The target is a DUF2258 domain-containing protein from Nitrososphaerota.

Target sequence: MPKLQTGTVIVGYYATKIRRALFAQNRELLKTGQLEASEVARAAGELNQKLYTALVEKLVLSKGDIVRVEIEYTVENSKIIWNFDSLKVGVYRRVDPDTVEAALKAIRQEKLQVEANG

Starting binder, a nanobody numbered sequentially along its chain: QVQLQESGGGLVQPGGSLRLSCAASGSIFSILFSGWYRQAPGKQREPVAISEDEDNQSYAEPVKGRFTISRDNAQNKVYLQMNSLKPEDTAVYYCWLLGYNDDPISWGQGTQVTVSS

Co-folded model of the target and the binder:
């Protein structure tokens, strides 16, 4: 059973990575006409739309956050059929920038204190 | 919404050459994938060429070595150079594009290529 895997990608690129992977995996079928480019694009769009709902609308991930997507599918009668029961998504969020800045503030206070005393 | 217009078709003798052009109008976009299909009278539409980037092109066996797909990303154009044309290449040729932000694939209206003595 064919499996699409993105590996580690940023949220801003997951949709493009899925399109590229799906076209690459089906290159021979596209070349012989057993699968049309419109069907590959349609299937990628279907998956990407469902992932957009989960990643962007529900989880509210930023474009710089990281995801990993894995899903199995079949090609039957010139159609790509996703097995959504097999869908696995890893999600990795960046630490909030204000939290990071607050942690860095002590370093900057030390620098200002050194310059004022020096 | 992107609209595509093919041009460069026409009547040519066997052994001749044509260069098809596909121009995108509407919003500016980056081309991720592009390709050409053709359909002869009474036949199903068949793939001709697919471009995944500047270094990854695939061709259908009947046209391999004779046709070359290329693109001009600055002008948002895709080309099909057709050399050593044969009567069996007679068909309406359609381009398609898939951009970075364009989820549905875009199709052109088609341009007629006729190869006859």
């Amino acid at each position: 059973m064919p499996k699409l895997q993105t590996g580690t990608v940023i949220v801003g690129y997951y949709a493009t990575k899925i399109r590229r992977a799906l076209f690459a995996q089906n290159r021979e079928l596209l070349k012989t006409g057993q699968l049309e480019a419109s069907e590959v694009a349609r299937a990628a769009g279907e998956l990407n739309q469902k992932l957009y709902t989960a990643l962007v609308e529900k989880l509210v991930l930023s474009k710089g956050d990281i995801v990993r997507v894995e899903i199995e599918y079949t090609v039957e009668n010139s159609k790509i059929i996703w097995n959504f029961d097999s869908l696995k998504v890893g999600v990795y969020r960046r630490v909030d920038p204000d939290t990071v800045e607050a942690a860095l503030k002590a370093i900057r206070q030390e620098k200002l204190q050194v310059e004022a005393n020096g | 919404q992107v609209q595509l217009q093919e041009s460069g078709g026409g009547l040519v003798q066997p052994g001749g050459s044509l260069r098809l052009s596909c121009a995108a109008s509407g919003s500016i976009f980056s081309i991720l994938f592009s390709g050409w299909y053709r359909q002869a009278p009474g036949k199903q539409r068949e793939p001709v060429a697919i471009s995944e980037d500047e270094d990854n092109q695939s061709y259908a066996e009947p046209v391999k070595g004779r046709f070359t797909i290329s693109r001009d990303n600055a002008q948002n154009k895709v080309y099909l150079q057709m050399n050593s044309l044969k009567p069996e290449d007679t068909a309406v040729y359609y381009c398609w594009l898939l951009g970075y932000n364009d989820d549905p694939i875009s199709w052109g209206q088609g341009t007629q290529v006729t190869v006859s003595s």

All structures and binding outcomes here are computational predictions, and none has been measured.

## Step 1: L32N+Y59W+I105L

The binder's L32 (CDR1) rests on the target's T16, its Y59 (CDR2) grazes target K31, and its I105 (CDR3) lies against target A37, S38 and A41. Is L32N+Y59W+I105L tolerated without loss of affinity?

Prediction: No, affinity is lost. No reliable binding pose emerges, and the three substitutions cannot be judged separately. The starting design remains the parent sequence.

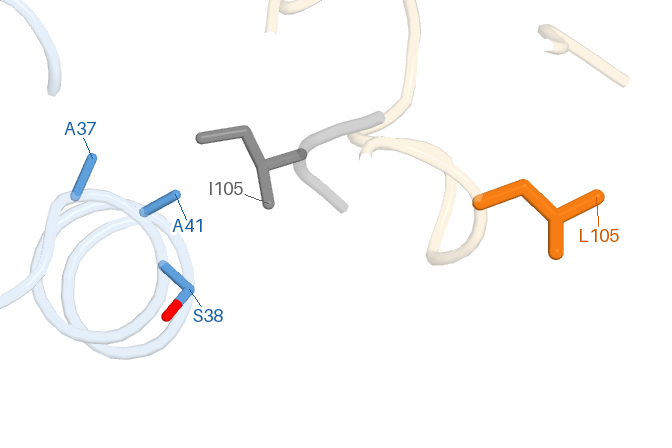
I105L near target A37, S38 and A41, with the old side chain gray, the new one orange and target residues blue. The close-ups each come from a single predicted structure, whose polar contacts are dashed; the text goes by what most predictions agree on, which may be fewer bonds.

## Step 2: F33L+N56T+S58L

F33 in CDR1 packs against target R19, R20 and F23. In CDR2, N56 brushes target R27, while S58 hydrogen-bonds to it and touches target K31. Does F33L+N56T+S58L hurt or help binding?

Prediction: It hurts, leaving the pose uncertain. Leucine cannot make serine's side-chain hydrogen bond, but any of the three substitutions could be responsible.

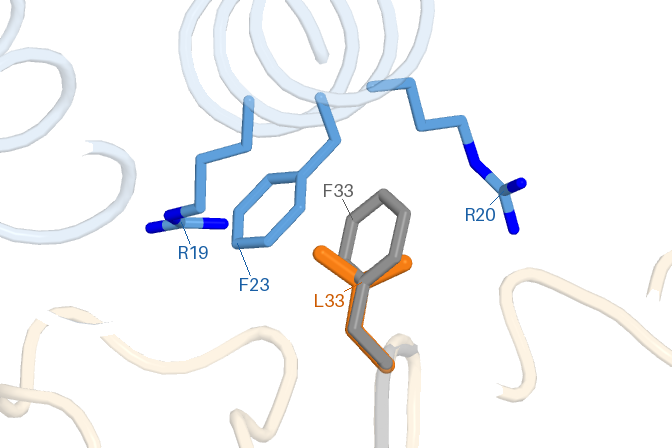
F33L beside target R19, R20 and F23.

## Step 3: L32S+F33W+E52Y

L32 touches target T16, F33 meets target R19, R20 and F23, and E52 in CDR2 forms a salt bridge with target R27. Would ordering L32S+F33W+E52Y give me a better binder?

Prediction: No, a worse one, with no dependable pose. Losing the charge pair, enlarging the ring and shrinking the leucine are all possible causes.

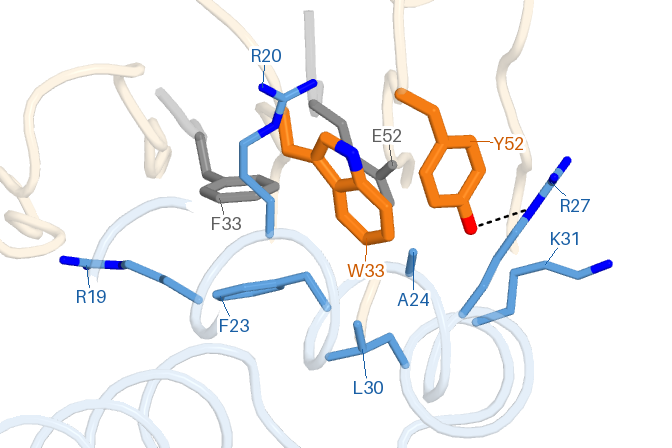
F33W and E52Y near target R19, R20, F23 and R27.

## Step 4: L32E

The binder's L32 sits on target T16, in a helix that also carries R19 and R20. Tighter or looser binding after L32E?

Prediction: Looser, and the binder finds no convincing placement. Despite the nearby arginines, this spot seems to suit a nonpolar side chain better than an acid.

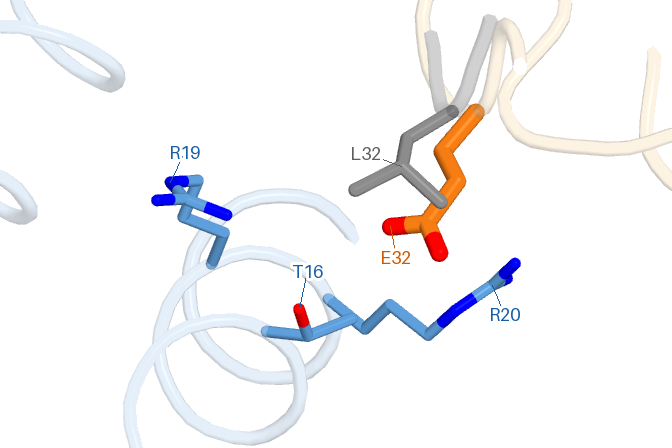
L32E beside target T16, R19 and R20.

## Step 5: N56T

N56 in CDR2 only skims target R27. Would N56T alone set this binder back?

Prediction: Yes, binding worsens and the pose becomes unreliable. So faint a contact does not explain the loss.

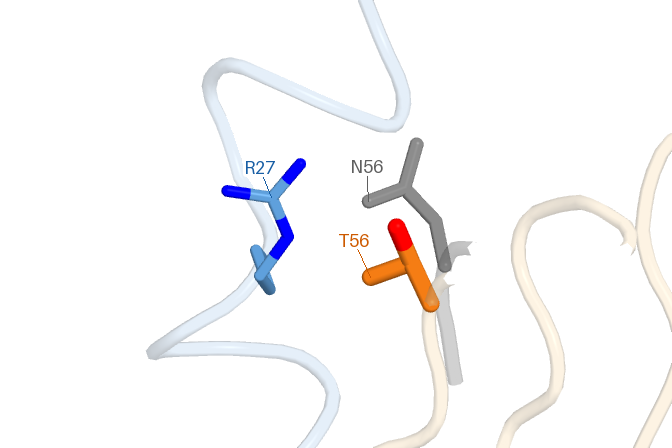
N56T near target R27.

## Step 6: L32Y+D53E+W96Y

L32 contacts target T16, D53 in CDR2 grazes target R20, and W96 in CDR3 covers target F23 and A37. What does L32Y+D53E+W96Y do to affinity?

Prediction: It reduces it, and no clear pose results. Tyrosine may cover that nonpolar patch less well than tryptophan, though the other substitutions could matter as much.

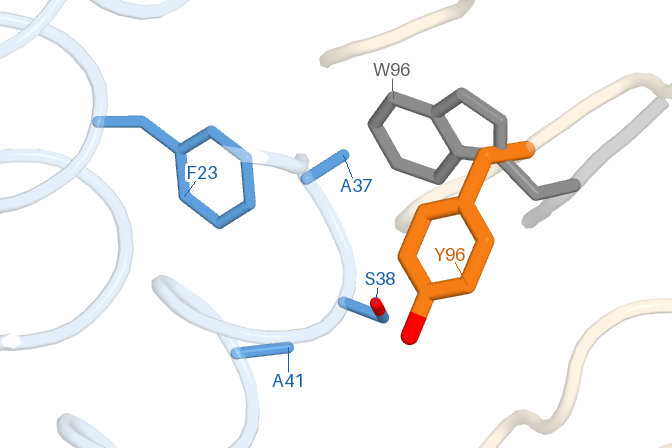
W96Y beside target F23, A37, S38 and A41.

## Step 7: E52D

The binder's E52 pairs with the positive charge of target R27. Is E52D tolerated?

Prediction: Yes, with affinity about unchanged. The shorter acid still reaches R27, which probably explains the tolerance. Binder E54 gains a salt bridge to target R20, while I105 loses touch with target A41. The substitution is not carried forward.

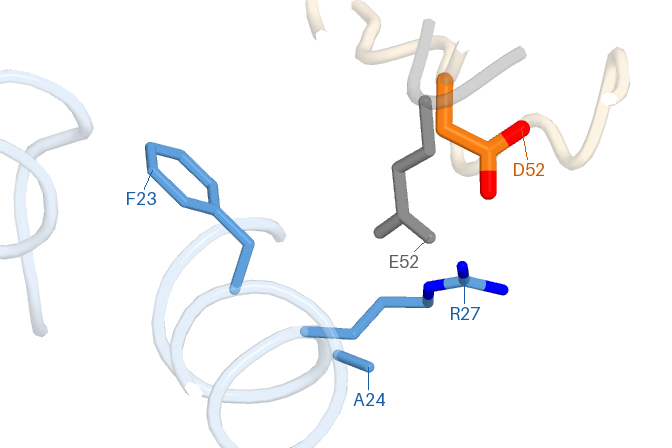
E52D near target F23, A24 and R27.

## Step 8: I105T

I105 in CDR3 lies across the small target residues A37, S38 and A41. Does I105T hurt or help binding?

Prediction: It hurts, and the pose is no longer trustworthy. Threonine keeps the branched shape but is smaller and more polar, so it probably covers this alanine-rich surface poorly.

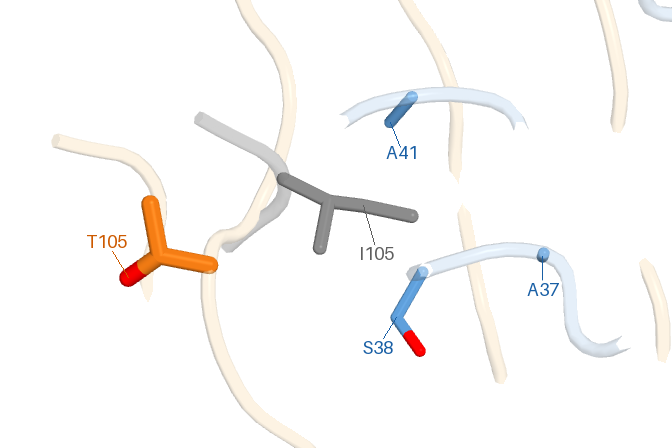
I105T beside target A37, S38 and A41.

## Step 9: Y100E

Y100 in CDR3 hydrogen-bonds to the backbone of target G12, rests on target T16, and bonds to target R19 through its own backbone. Would ordering Y100E give me a better binder?

Prediction: No, an equivalent one, so the parent sequence stays. E100 still touches T16, makes a backbone hydrogen bond to it and forms a salt bridge with target R20. These new polar contacts may offset the lost ones.

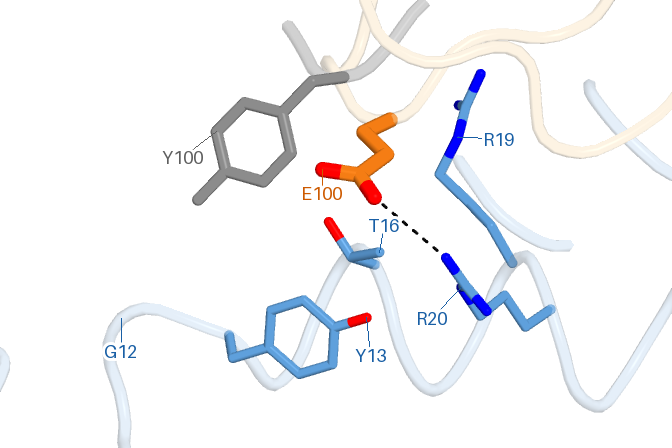
Y100E among target G12, T16, R19 and R20.

## Step 10: L98D

L98 in CDR3 packs against target R19 and F23. Tighter or looser after L98D?

Prediction: Looser, with no credible pose. Aspartate could in principle pair with the arginine, but burying its charge beside a phenylalanine likely costs more than that would return.

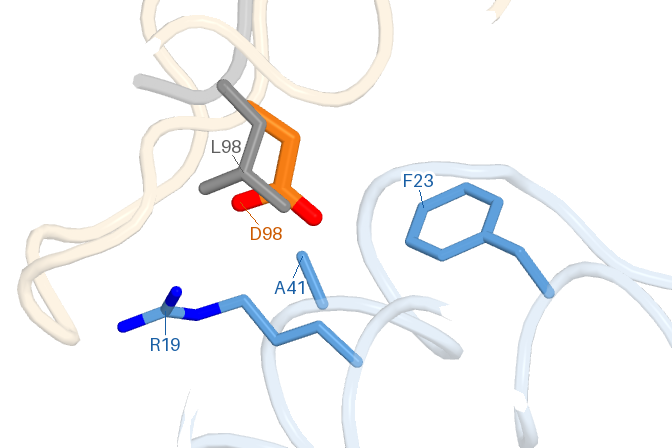
L98D near target R19, F23 and A41.

## Step 11: F33I

The ring of the binder's F33 touches target R19, R20 and F23. Would F33I be a move backward?

Prediction: No, a large gain in binding, and this becomes the parent sequence. I33 itself packs only against F23, but other binder residues pick up target contacts: L32 with R19, framework P47 with K31, and E52 with A24. The compact side chain may let the surfaces settle closer. Leucine here was part of a weaker design in step 2, but other substitutions clouded that comparison.

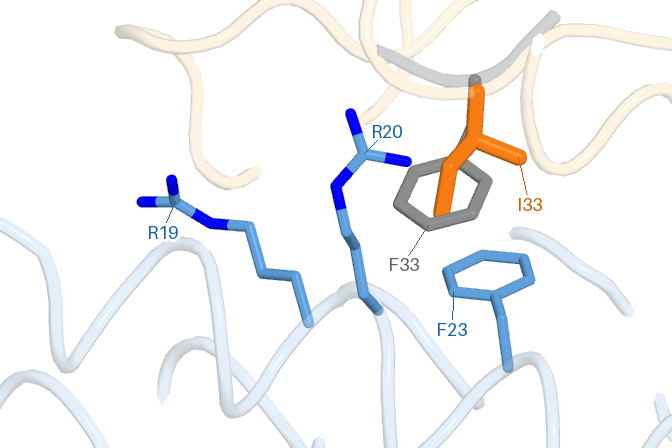
F33I beside target R19, R20 and F23.

## Step 12: L32Y+Y59A+L98Y

L32 now lies against target T16, R19 and R20. Y59 brushes target K31, and L98 meets target R19 and F23. What does L32Y+Y59A+L98Y do to affinity?

Prediction: It reduces it sharply, leaving no reliable pose. Two tyrosines may crowd the helix where leucines fitted, although no single substitution can be blamed.

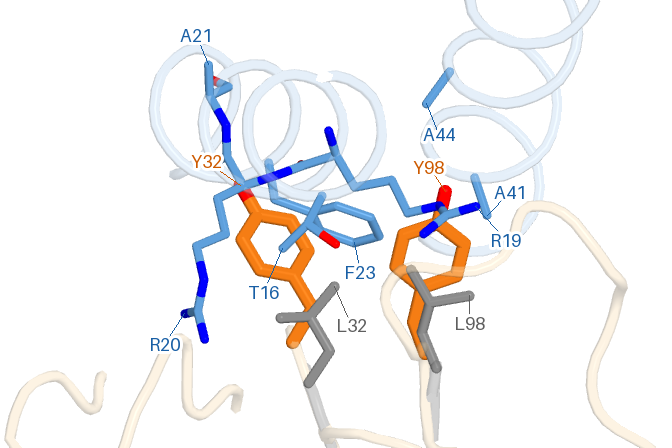
L32Y and L98Y near target T16, R19, R20 and F23.

## Step 13: L32E

With I33 beside it, the binder's L32 reaches target R19 and R20 as well as T16. Is L32E tolerated in this parent sequence?

Prediction: No, much affinity is lost. E32 keeps only T16 and makes no salt bridge. Binder E52 and Y100 lose hydrogen bonds to R20, and Y100 leaves T16. New contacts from binder I33, Y37 and S58 to target R19, E36 and K31, respectively, do not compensate. Leucine probably serves by packing along the arginines' hydrocarbon stems.

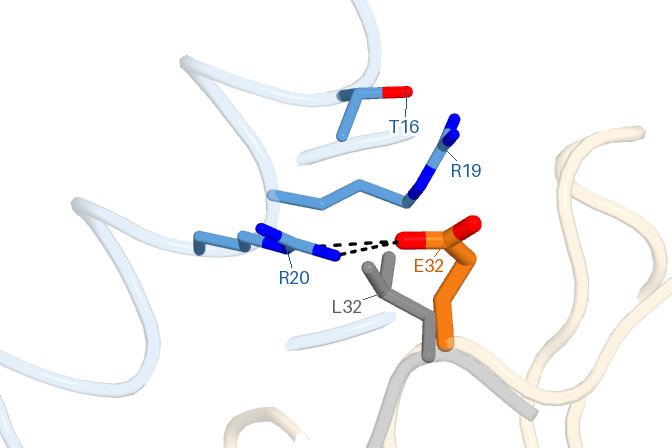
L32E against target T16, R19 and R20.

## Step 14: I105N

The binder's I105 now touches target A37 and S38. Does I105N hurt or help binding?

Prediction: It hurts badly, and the pose cannot be established. As with threonine, a polar side chain appears to be a poor substitute for isoleucine's nonpolar packing.

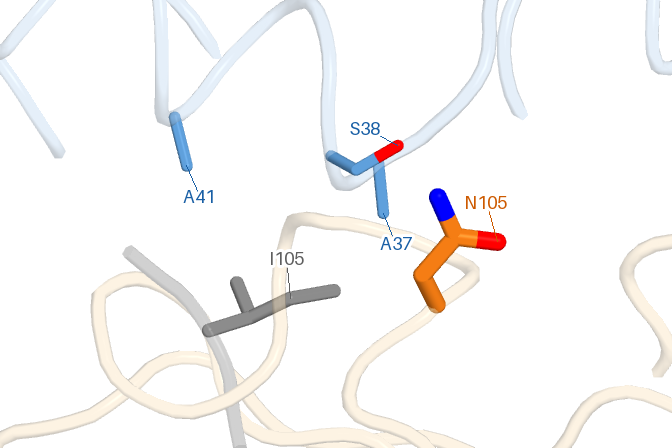
I105N near target A37, S38 and A41.

## Step 15: N56T+Y100H+D102S

N56 has no steady target contact. Y100 rests on target T16 and hydrogen-bonds to target R20 and, through its backbone, R19. D102 in CDR3 grazes R19. Would ordering N56T+Y100H+D102S give me a better binder?

Prediction: Yes, a better one, and all three substitutions join the parent sequence. T56 only brushes target R27, while H100 and S102 skim R19. Binder S58 gains contact with target K31, and binder D53 loses a salt bridge to R20. These contacts do not explain the gain, and no one substitution can take credit. N56T alone weakened predicted binding in step 5, so context may matter.

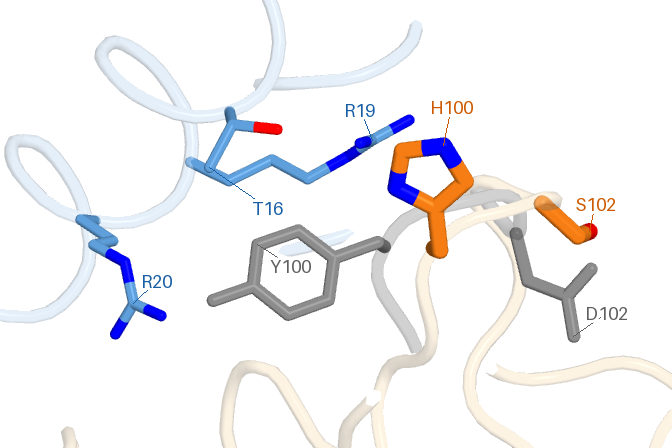
Y100H and D102S near target T16, R19 and R20.

## Step 16: L32I+I50P+I105V

L32 packs against target T16, R19 and R20, I50 in CDR2 against target L30, and I105 against target A37 and S38. Tighter or looser after L32I+I50P+I105V?

Prediction: Much looser, with no dependable pose. Proline may distort the backbone at position 50, but the subtler changes of shape at 32 and 105 could also contribute.

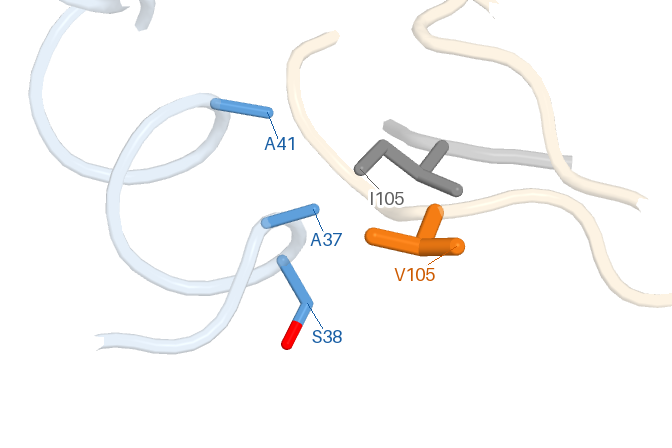
I105V beside target A37, S38 and A41.

## Step 17: S58T

The binder's S58 lies against target R27 and K31. Would S58T be a move backward?

Prediction: No, binding more or less stands still. T58 keeps K31 but not R27, and binder E61 gains a salt bridge to K31, perhaps an even trade. The parent sequence retains serine.

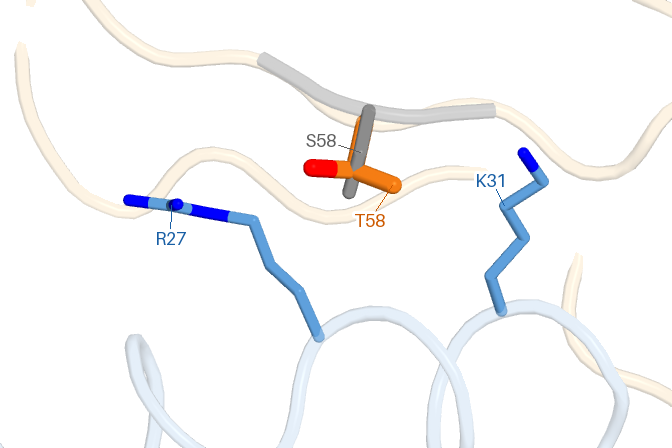
S58T near target R27 and K31.

## Step 18: H100F

H100 in CDR3 makes only a glancing contact with target R19. What does H100F do to affinity?

Prediction: It reduces it greatly, and no convincing pose remains. The light contact does not account for this. Tyrosine, glutamate and histidine all have polar groups that phenylalanine lacks, so polarity may matter here.

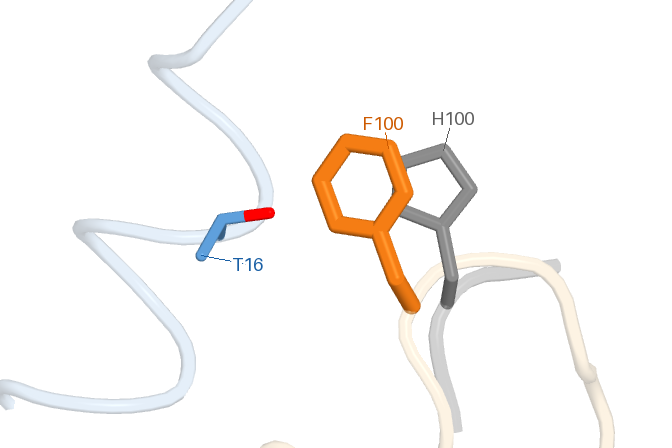
H100F near target T16.

## What this target wants

The best design comes from step 15 and carries F33I+N56T+Y100H+D102S. It has a well-defined modelled interface and is predicted to bind far better than the starting nanobody.

Final sequence: QVQLQESGGGLVQPGGSLRLSCAASGSIFSILISGWYRQAPGKQREPVAISEDEDTQSYAEPVKGRFTISRDNAQNKVYLQMNSLKPEDTAVYYCWLLGHNSDPISWGQGTQVTVSS

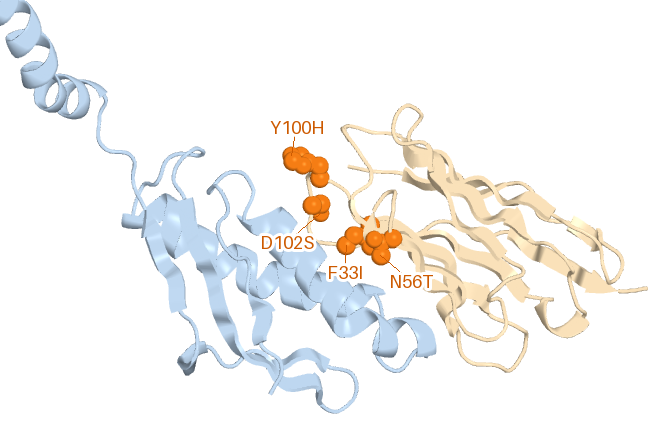
The final complex, with the target pale blue, the binder pale orange and the side chains that differ from the start as orange spheres.

The predictions favor a nonpolar core on the target's helices. Binder I33, W96 and L98 gather around target F23, with isoleucine clearly preferred to phenylalanine at 33. Binder L32 covers target T16, R19 and R20, I50 meets target L30, and I105 lies on target A37 and S38. Framework residues contribute too, with Y37 on target A37 and P47 on the target's K31 to G33 stretch.

Around that core, the modelled interface pairs charges: binder E52 with target R27, binder D103 with target R19, and binder R45 with target E36. Aspartate serves about as well at 52, serine or threonine suits 58, and position 100 appears to need a side chain with a polar group.

The predictions argue against acids at binder positions 32 and 98, even with arginines close by, against polar residues at 105, and against phenylalanine at 100. Every design that replaced L32, L98 or I105 had weaker predicted binding, so these are best left in place.